Mutants of a minibinder against a winged helix-turn-helix regulator

A phenylalanine at the end of a target helix marked one edge of the site, a largely hydrophobic surface bordered by aspartates. The target was a winged helix-turn-helix transcriptional regulator from Anaerolineae, possibly just one domain of it, and the binder was a three-helix protein of 63 residues. Nothing was tested at the bench: all structures and effects on binding were model predictions.

Target sequence: MTISCVEFCRALADDTRQRILQLLMDVDELSVSQIVAAFDVSQPTISHHLALLRQLDLVTSRKDGKQVYYALNRERVVACCGRLIARFDPSASRLPPEGDLLGEDTQRSHRQRRRAPDVRRNRPARERG

Starting binder: MDFKNIKKIFAFMVKILDKFGLPELALRKVKKILKNKKDPNSDYYQFLYSFYKALEKNLEKKQ

In silico complex, binder last:
């Protein structure tokens, strides 16, 4: 969890990377092929941008067979926004960055998604498919 | 620090906070920072004011 405000700004300074992030805002995830189809640039170019975003933990990826799917790392991106705003706050001087702008649902969902009686019990054909 | 794309970064931040964060809280924080202004002529003040206006505009129309 080591992304700085400078790294965050540099990641967003590229038009293609910003558009990739905006595309991922509206959906749960997209495959590389789906992302490429939204742009007029080559697949190697898109893959390069996705690798940079993943290295900064601004997106996450998963494999499903031969397909790779990317999703926006919502908690990380919101936390980065908050740290950038806090950099302008003179009253908060020298305070460490924190994710005070995260919605409580976002912060809790990591911990208590497993509390809900979800499909992990004996459900044979839930979203694991 | 090259902030020549700062307006695009702010626009993205507004959308992110609107969808996944607390945009009203962010607006209050930015407003508080502006109220404690050290120098209204500074580049930092003007950048933050443009961010404040972008947040405000987005909150007025997103409902």
């Amino acid at each position: 969890m080591t992304i700085s405000c400078v790294e965050f700004c540099r990641a967003l300074a590229d038009d293609t990377r910003q558009r990739i992030l905006q595309l991922l805002m509206d959906v749960d995830e997209l495959s590389v092929s789906q992302i490429v189809a939204a742009f007029d640039v080559s697949q190697p170019t898109i893959s390069h941008h996705l690798a940079l975003l993943r290295q900064l933990d601004l997106v996450t990826s998963r494999k499903d067979g031969k397909q790779v799917y990317y999703a926006l790392n919502r908690e990380r991106v919101v936390a980065c926004c908050g740290r950038l705003i806090a950099r302008f706050d003179p009253s908060a001087s020298r305070l460490p960055p924190e994710g005070d702008l995260l919605g409580e649902d976002t912060q809790r969902s990591h911990r208590q998604r497993r509390r809900a009686p979800d499909v992990r019990r004996n459900r044979p054909a839930r979203e694991r498919g | 620090m090259d902030f020549k794309n700062i307006k695009k970064i702010f626009a993205f931040m507004v959308k992110i906070l609107d969808k996944f964060g607390l945009p009203e809280l962010a607006l209050r924080k930015v407003k508080k920072i502006l109220k404690n202004k050290k120098d209204p002529n500074s580049d930092y003040y003007q950048f933050l004011y443009s961010f404040y206006k972008a947040l405000e505009k987005n909150l007025e129309k997103k409902q």

The binder's first helix lay across target residues including Leu12, Met25, Val77 and Cys81, while its second and third helices met the target's Ile85 and Phe88. Each mutant was made from the running best and compared with it, and all replacements were in the binder.

1. Glycine 21 to isoleucine, valine 30 to threonine and leucine 48 to glutamine gave a far poorer predicted binder, with no reliable placement on the target. Binder Val30 and Leu48 had rested on the target's Ile85 and Phe88, so polar replacements may have weakened both hydrophobic contacts. Binder Gly21, in a loop, had only grazed the target's Val78, Leu101 and Gly103. The starting design remained the running best.

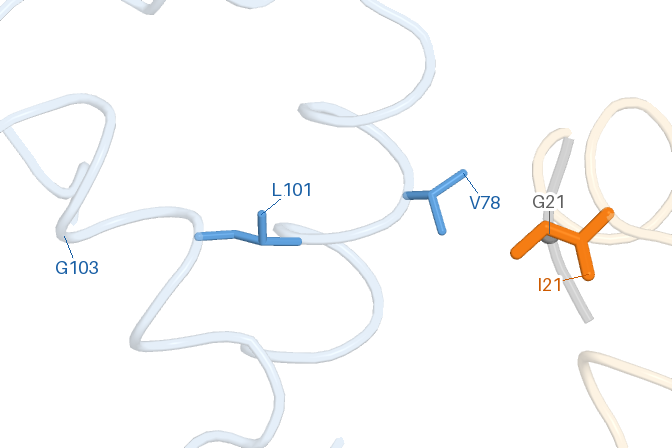
Glycine 21 to isoleucine near target Val78, Leu101 and Gly103, with the old side chain gray, the new one orange and target residues blue. In every panel, a dashed line is a polar contact in that particular model; the text goes by what most predictions agree on, which may be fewer bonds.

2. With phenylalanine 12 to tryptophan and isoleucine 33 to tryptophan, predicted affinity was far lower and the docking uncertain. Binder Phe12 had nestled among the target's Leu12, Gln18, Leu21, Gln22, Met25 and Val77, and binder Ile33 against its Ile85, Phe88 and Asp89. An indole may have been too bulky for either place.

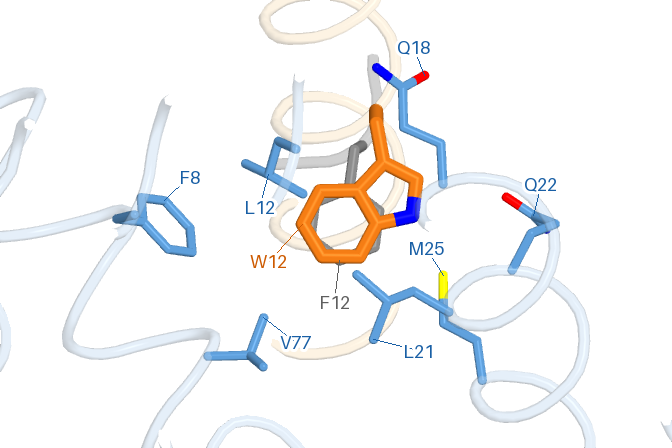
Phenylalanine 12 to tryptophan among target Leu12, Gln18, Leu21, Gln22 and Met25.

3. Methionine 1 to serine with isoleucine 33 to valine made a much poorer predicted binder, for which no dependable complex emerged. The methionine had no steady contact in the starting design, so suspicion fell on the valine. Being one carbon shorter, it may have reached the target's Ile85 and Phe88 less well, although it was not tried alone.

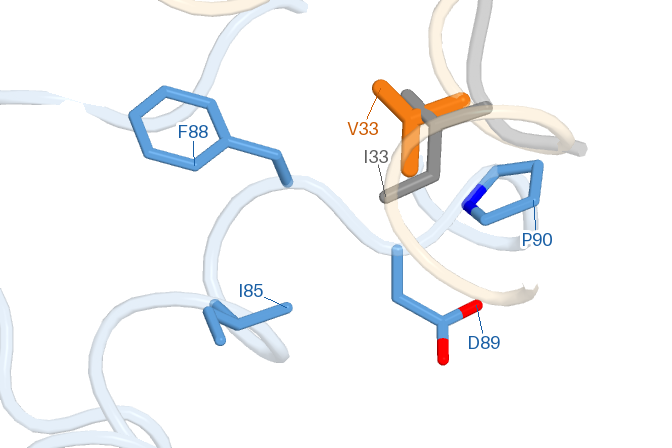
Isoleucine 33 to valine beside target Ile85, Phe88 and Asp89.

4. After lysine 29 to leucine and lysine 53 to glutamate, predicted affinity was much lower, and the binder's position was unresolved. Binder Lys29 had formed a salt bridge with the target's Asp100 and leaned on its Leu101. Leucine could offer the packing but not the charge. Binder Lys53 had no steady target partner, so any effect of reversing its charge was probably indirect.

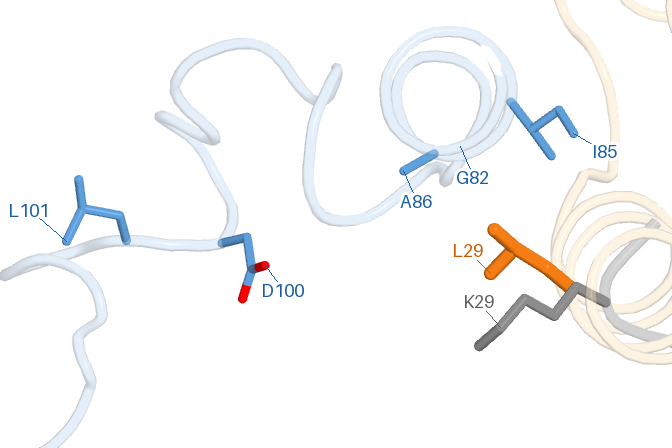
Lysine 29 to leucine near target Ile85, Asp100 and Leu101.

5. The mutant with asparagine 5 to isoleucine, isoleucine 16 to valine and leucine 17 to phenylalanine was a poorer predicted binder. Binder Ile5 still met the target's Ala13, and binder Val16 still met its Met25, Val77, Val78 and Cys81. The new phenylalanine kept target Cys81 but exchanged Leu101 for Ile85. Meanwhile binder Leu22 let go of target Leu101 and Leu102, losing a backbone hydrogen bond, which perhaps outweighed a new hydrogen bond from binder Lys15 to target Gln22.

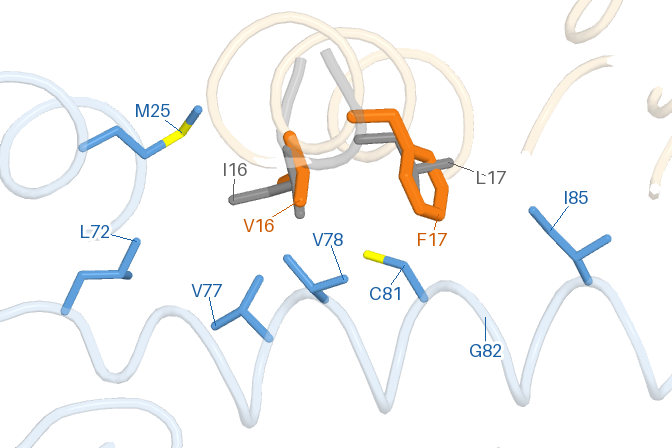
Isoleucine 16 to valine and leucine 17 to phenylalanine against target Met25, Val77, Val78, Cys81 and Ile85.

6. Glycine 21 to tryptophan and leucine 48 to isoleucine left predicted affinity far lower, without a trustworthy binding mode. Glycine can adopt loop conformations that other residues resist, so the tryptophan may have strained the binder's turn. Isoleucine kept position 48 hydrophobic, but its branching near the backbone may have altered the fit against the target's Phe88.

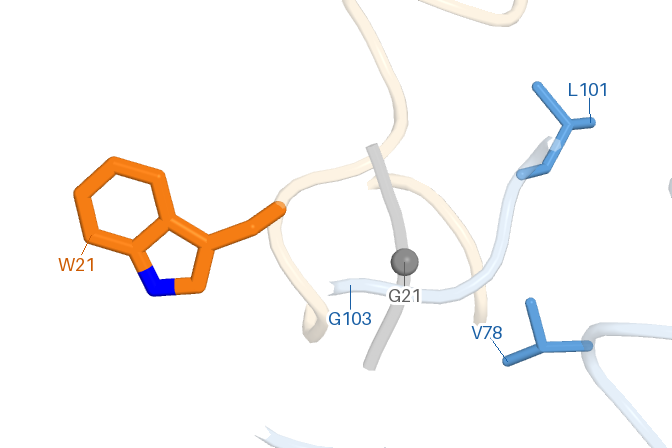
Glycine 21 to tryptophan, superimposed on the earlier complex near target Val78, Leu101 and Gly103.

7. Combining lysine 8 to asparagine, isoleucine 9 to valine and glycine 21 to tyrosine produced a far poorer predicted binder that could not be placed with confidence. Binder Lys8 had paired with the target's Asp15 and hydrogen-bonded to its Gln18 through a backbone atom. Asparagine could not supply that salt bridge, and valine offered less surface to the target's Cys9 and Leu12. The loop glycine was also gone again, so the cause was ambiguous.

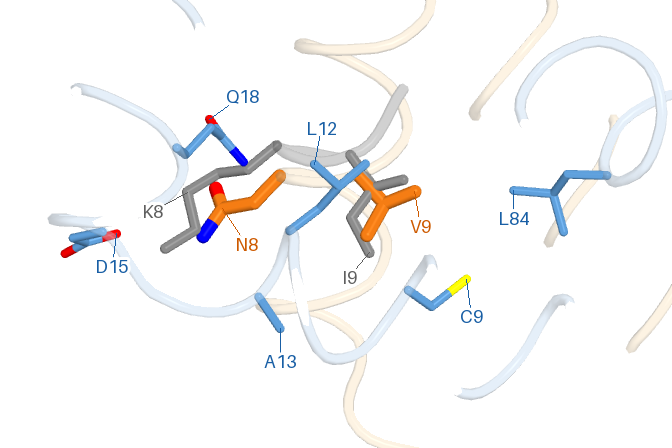
Lysine 8 to asparagine and isoleucine 9 to valine near target Cys9, Leu12, Asp15 and Gln18.

8. For phenylalanine 12 to tyrosine, lysine 19 to arginine and isoleucine 33 to valine, predicted affinity was again much lower and the complex ill defined. Tyrosine may have pushed a hydroxyl toward the target's Leu21 and Val77. Arginine could in principle have preserved binder Lys19's salt bridge to target Asp26. The valine had already featured in mutant 3 and might have sufficed to explain the result.

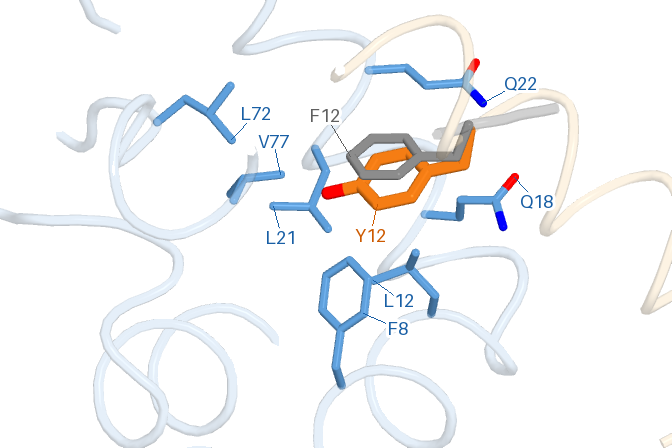
Phenylalanine 12 to tyrosine, superimposed on the earlier complex among target Leu12, Gln18, Leu21 and Val77.

9. Methionine 13 to asparagine together with leucine 17 to tyrosine yielded a far poorer predicted binder, with no convincing docking. Binder Met13 had covered the target's Cys81, Leu84 and Ile85, and binder Leu17 its Cys81 and Leu101. Both replacements brought polar groups to this greasy patch, where shedding their water was probably costly. The running best was still the starting design.

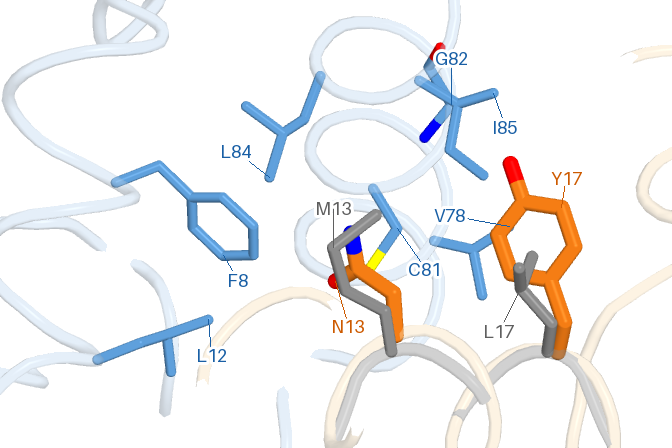
Methionine 13 to asparagine and leucine 17 to tyrosine near target Cys81, Leu84 and Ile85.

10. Asparagine 5 to threonine, lysine 37 to tyrosine and leucine 48 to methionine gave a far better predicted binder. Binder Thr5 kept the contact with target Ala13, and binder Met48 that with Phe88. Where the lysine had found no steady partner, Tyr37 hydrogen-bonded to the backbone of target Phe88 and lay against Pro90. The binder shifted, bringing its Met1 onto target Cys9, its Phe10 onto Leu84 and its Asn36 into a hydrogen bond with Asp89. It gave up the hydrogen bond from its Lys8 to target Gln18, along with its Leu17 packing and Leu22 backbone bond to target Leu101. The tyrosine was an attractive explanation, since a ring suits proline's flat face, but no mutant isolated it. All three replacements were carried forward in the new running best.

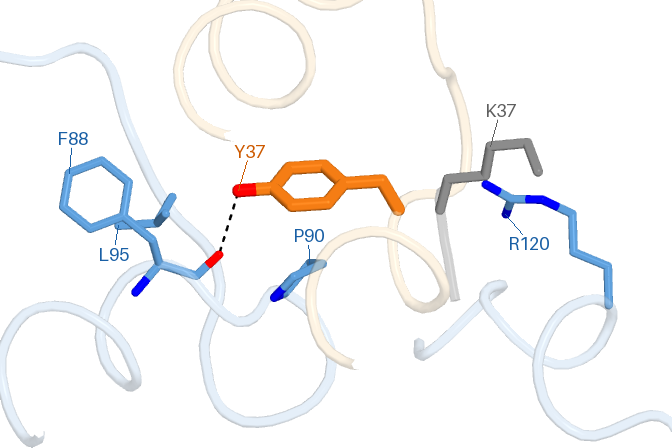
Lysine 37 to tyrosine beside target Phe88 and Pro90, with the two binders superimposed.

11. With methionine 1 to glutamate and lysine 35 to tyrosine, predicted affinity was lower. In the running best, binder Met1 had touched the target's Cys9, Arg10 and Leu102, whereas glutamate held no steady contact, even with the arginine. Position 35 stayed clear of the target with either side chain. Lost packing at the binder's N-terminus was the likelier cause.

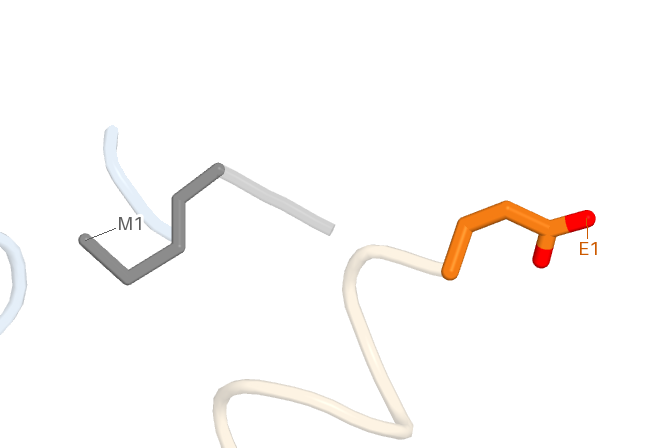
Methionine 1 to glutamate, with the two binders superimposed and no target residue near enough to draw.

12. A mutant carrying isoleucine 9 to arginine, phenylalanine 10 to leucine and aspartate 39 to isoleucine was a poorer predicted binder. The arginine left target Cys9, hydrogen-bonded to the backbone of Leu12 and Ala13, and formed a salt bridge with Asp15, but binder Lys8 lost its own bridge to that aspartate. Binder Leu10 failed to keep the phenylalanine's hold on target Leu84 and Phe88, and position 39 engaged nothing either way. As the binder shifted, its Met13 left target Ile85, although its Val30 arrived there and its Phe3 reached Phe88. The new polar bonds apparently did not repay the lost packing.

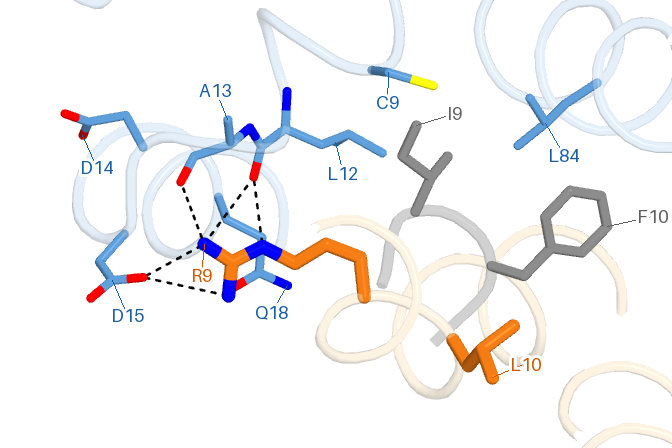
Isoleucine 9 to arginine and phenylalanine 10 to leucine near target Leu12, Ala13, Asp15 and Leu84.

13. When tyrosine 44 to aspartate was paired with phenylalanine 47 to leucine, predicted affinity was higher. Both smaller side chains still touched the target's Phe88, while the tyrosine's packing on target Leu95 and Pro96 and its hydrogen bond to the Pro96 backbone disappeared. The contacts did not explain the gain, though less crowding around Phe88 was one possibility. Both replacements joined the running best.

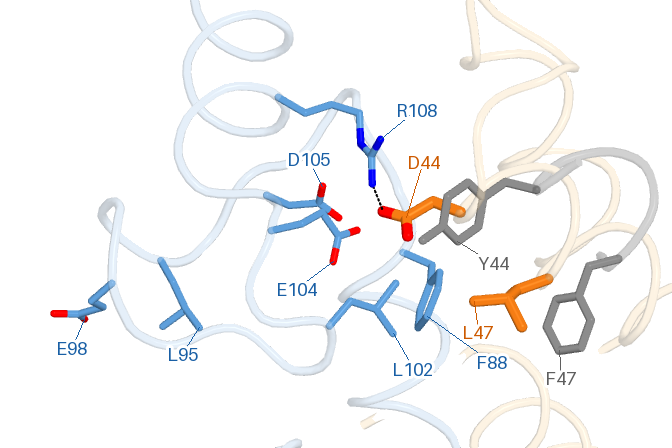
Tyrosine 44 to aspartate and phenylalanine 47 to leucine near target Phe88 and Leu95.

14. Isoleucine 16 to leucine and isoleucine 33 to glutamate made a much poorer predicted binder, whose placement was unreliable. Leucine had the same volume as isoleucine but a different shape to fit among the target's Met25, Val77, Val78 and Cys81. Binder Ile33 had lain against target Ile85 and Asp89, so glutamate would have faced both a hydrophobic side chain and a like charge.

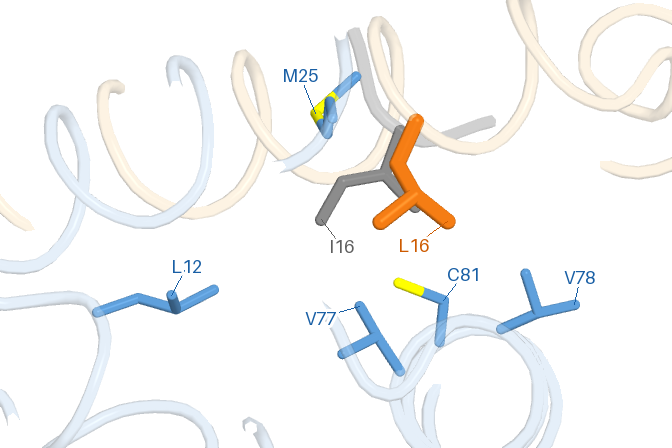
Isoleucine 16 to leucine among target Met25, Val77, Val78 and Cys81.

15. Following isoleucine 33 to phenylalanine and aspartate 44 to leucine, predicted affinity was far lower. Binder Phe33 met target Phe88 in place of Ile85 and Asp89, and binder Leu44 stayed on Phe88. The binder moved, its Phe10 losing target Leu84 and Phe88 and its Asn36 losing the hydrogen bond to Asp89, although its Lys15 gained Met25. Extra bulk around target Phe88 may have displaced these neighbors.

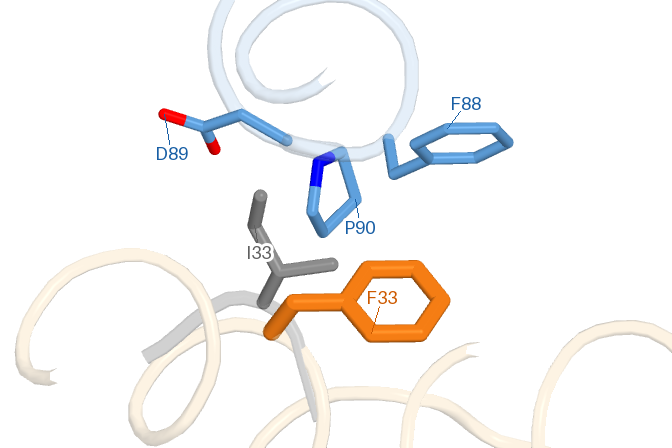
Isoleucine 33 to phenylalanine beside target Phe88, Asp89 and Pro90, with the two binders superimposed.

16. Lysine 8 to phenylalanine, phenylalanine 12 to methionine and isoleucine 33 to histidine resulted in a far poorer predicted binder with no credible docked position. The replacements removed the charge that paired with target Asp15, swapped the rigid ring against target Leu12 and Leu21 for a flexible chain, and made target Ile85's partner polar. Any of these could have contributed.

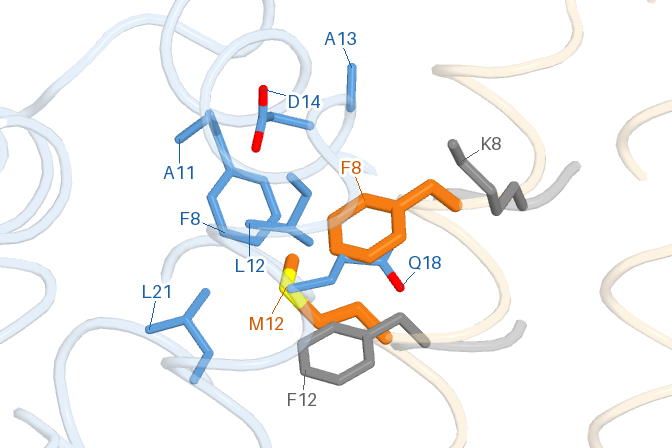
Lysine 8 to phenylalanine and phenylalanine 12 to methionine, superimposed on the earlier complex near target Leu12, Gln18 and Leu21.

17. With isoleucine 9 to valine, phenylalanine 10 to tryptophan and glycine 21 to isoleucine, predicted affinity was much lower. Binder Val9 kept target Cys9 and Leu12 but lost Ala13, binder Trp10 kept Leu84 and Phe88, and binder Ile21 now packed against Val78. Elsewhere, binder Met1 left target Arg10 and binder Leu17 left Cys81, while binder Lys8, Phe12 and Phe20 gained contacts with target Gln18, Val77 and Val78, respectively. These exchanges hardly accounted for so large a drop, and strain in the glycine loop remained a suspect.

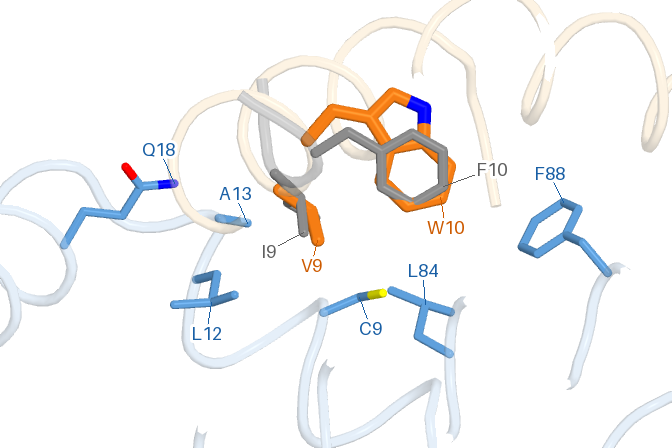
Isoleucine 9 to valine and phenylalanine 10 to tryptophan near target Cys9, Leu12, Leu84 and Phe88.

The best design overall was mutant 13, a far better predicted binder than the start, with a confidently modelled interface. It carried Thr5, Tyr37, Asp44, Leu47 and Met48.

Final binder: MDFKTIKKIFAFMVKILDKFGLPELALRKVKKILKNYKDPNSDDYQLMYSFYKALEKNLEKKQ

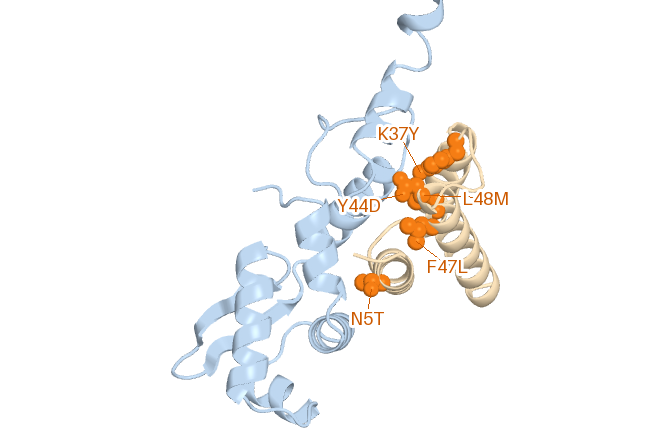
The final complex, with the target pale blue, the binder pale orange and the side chains that differ from the start as orange spheres.

For this target, the predictions favored a hydrophobic first helix, with binder Ile9, Phe10, Phe12, Met13, Ile16, Leu17 and Phe20 covering the surface from target Cys9 and Leu12 through Met25 to Cys81 and Leu84. Binder Met1 extended that cover, and binder Lys8 and Lys19 supplied positive charges for target Asp15 and Asp26. Around target Phe88, they favored binder Tyr37 reaching the backbone and Pro90, Asn36 bonding to Asp89 and Ser91, and the moderately sized Asp44, Leu47 and Met48 against the ring, with binder Ile33 and Phe51 on target Ile85.

They disfavored polar groups on the hydrophobic patch, the loss of binder Lys8, and added bulk beside target Phe88 at binder positions 33 and 44. Every mutant that replaced binder Phe12, Gly21 or Ile33 was a far poorer predicted binder, although each Phe12 replacement came with one at Ile33. Since no replacement was tested alone, these preferences were better supported in combination than at any single position.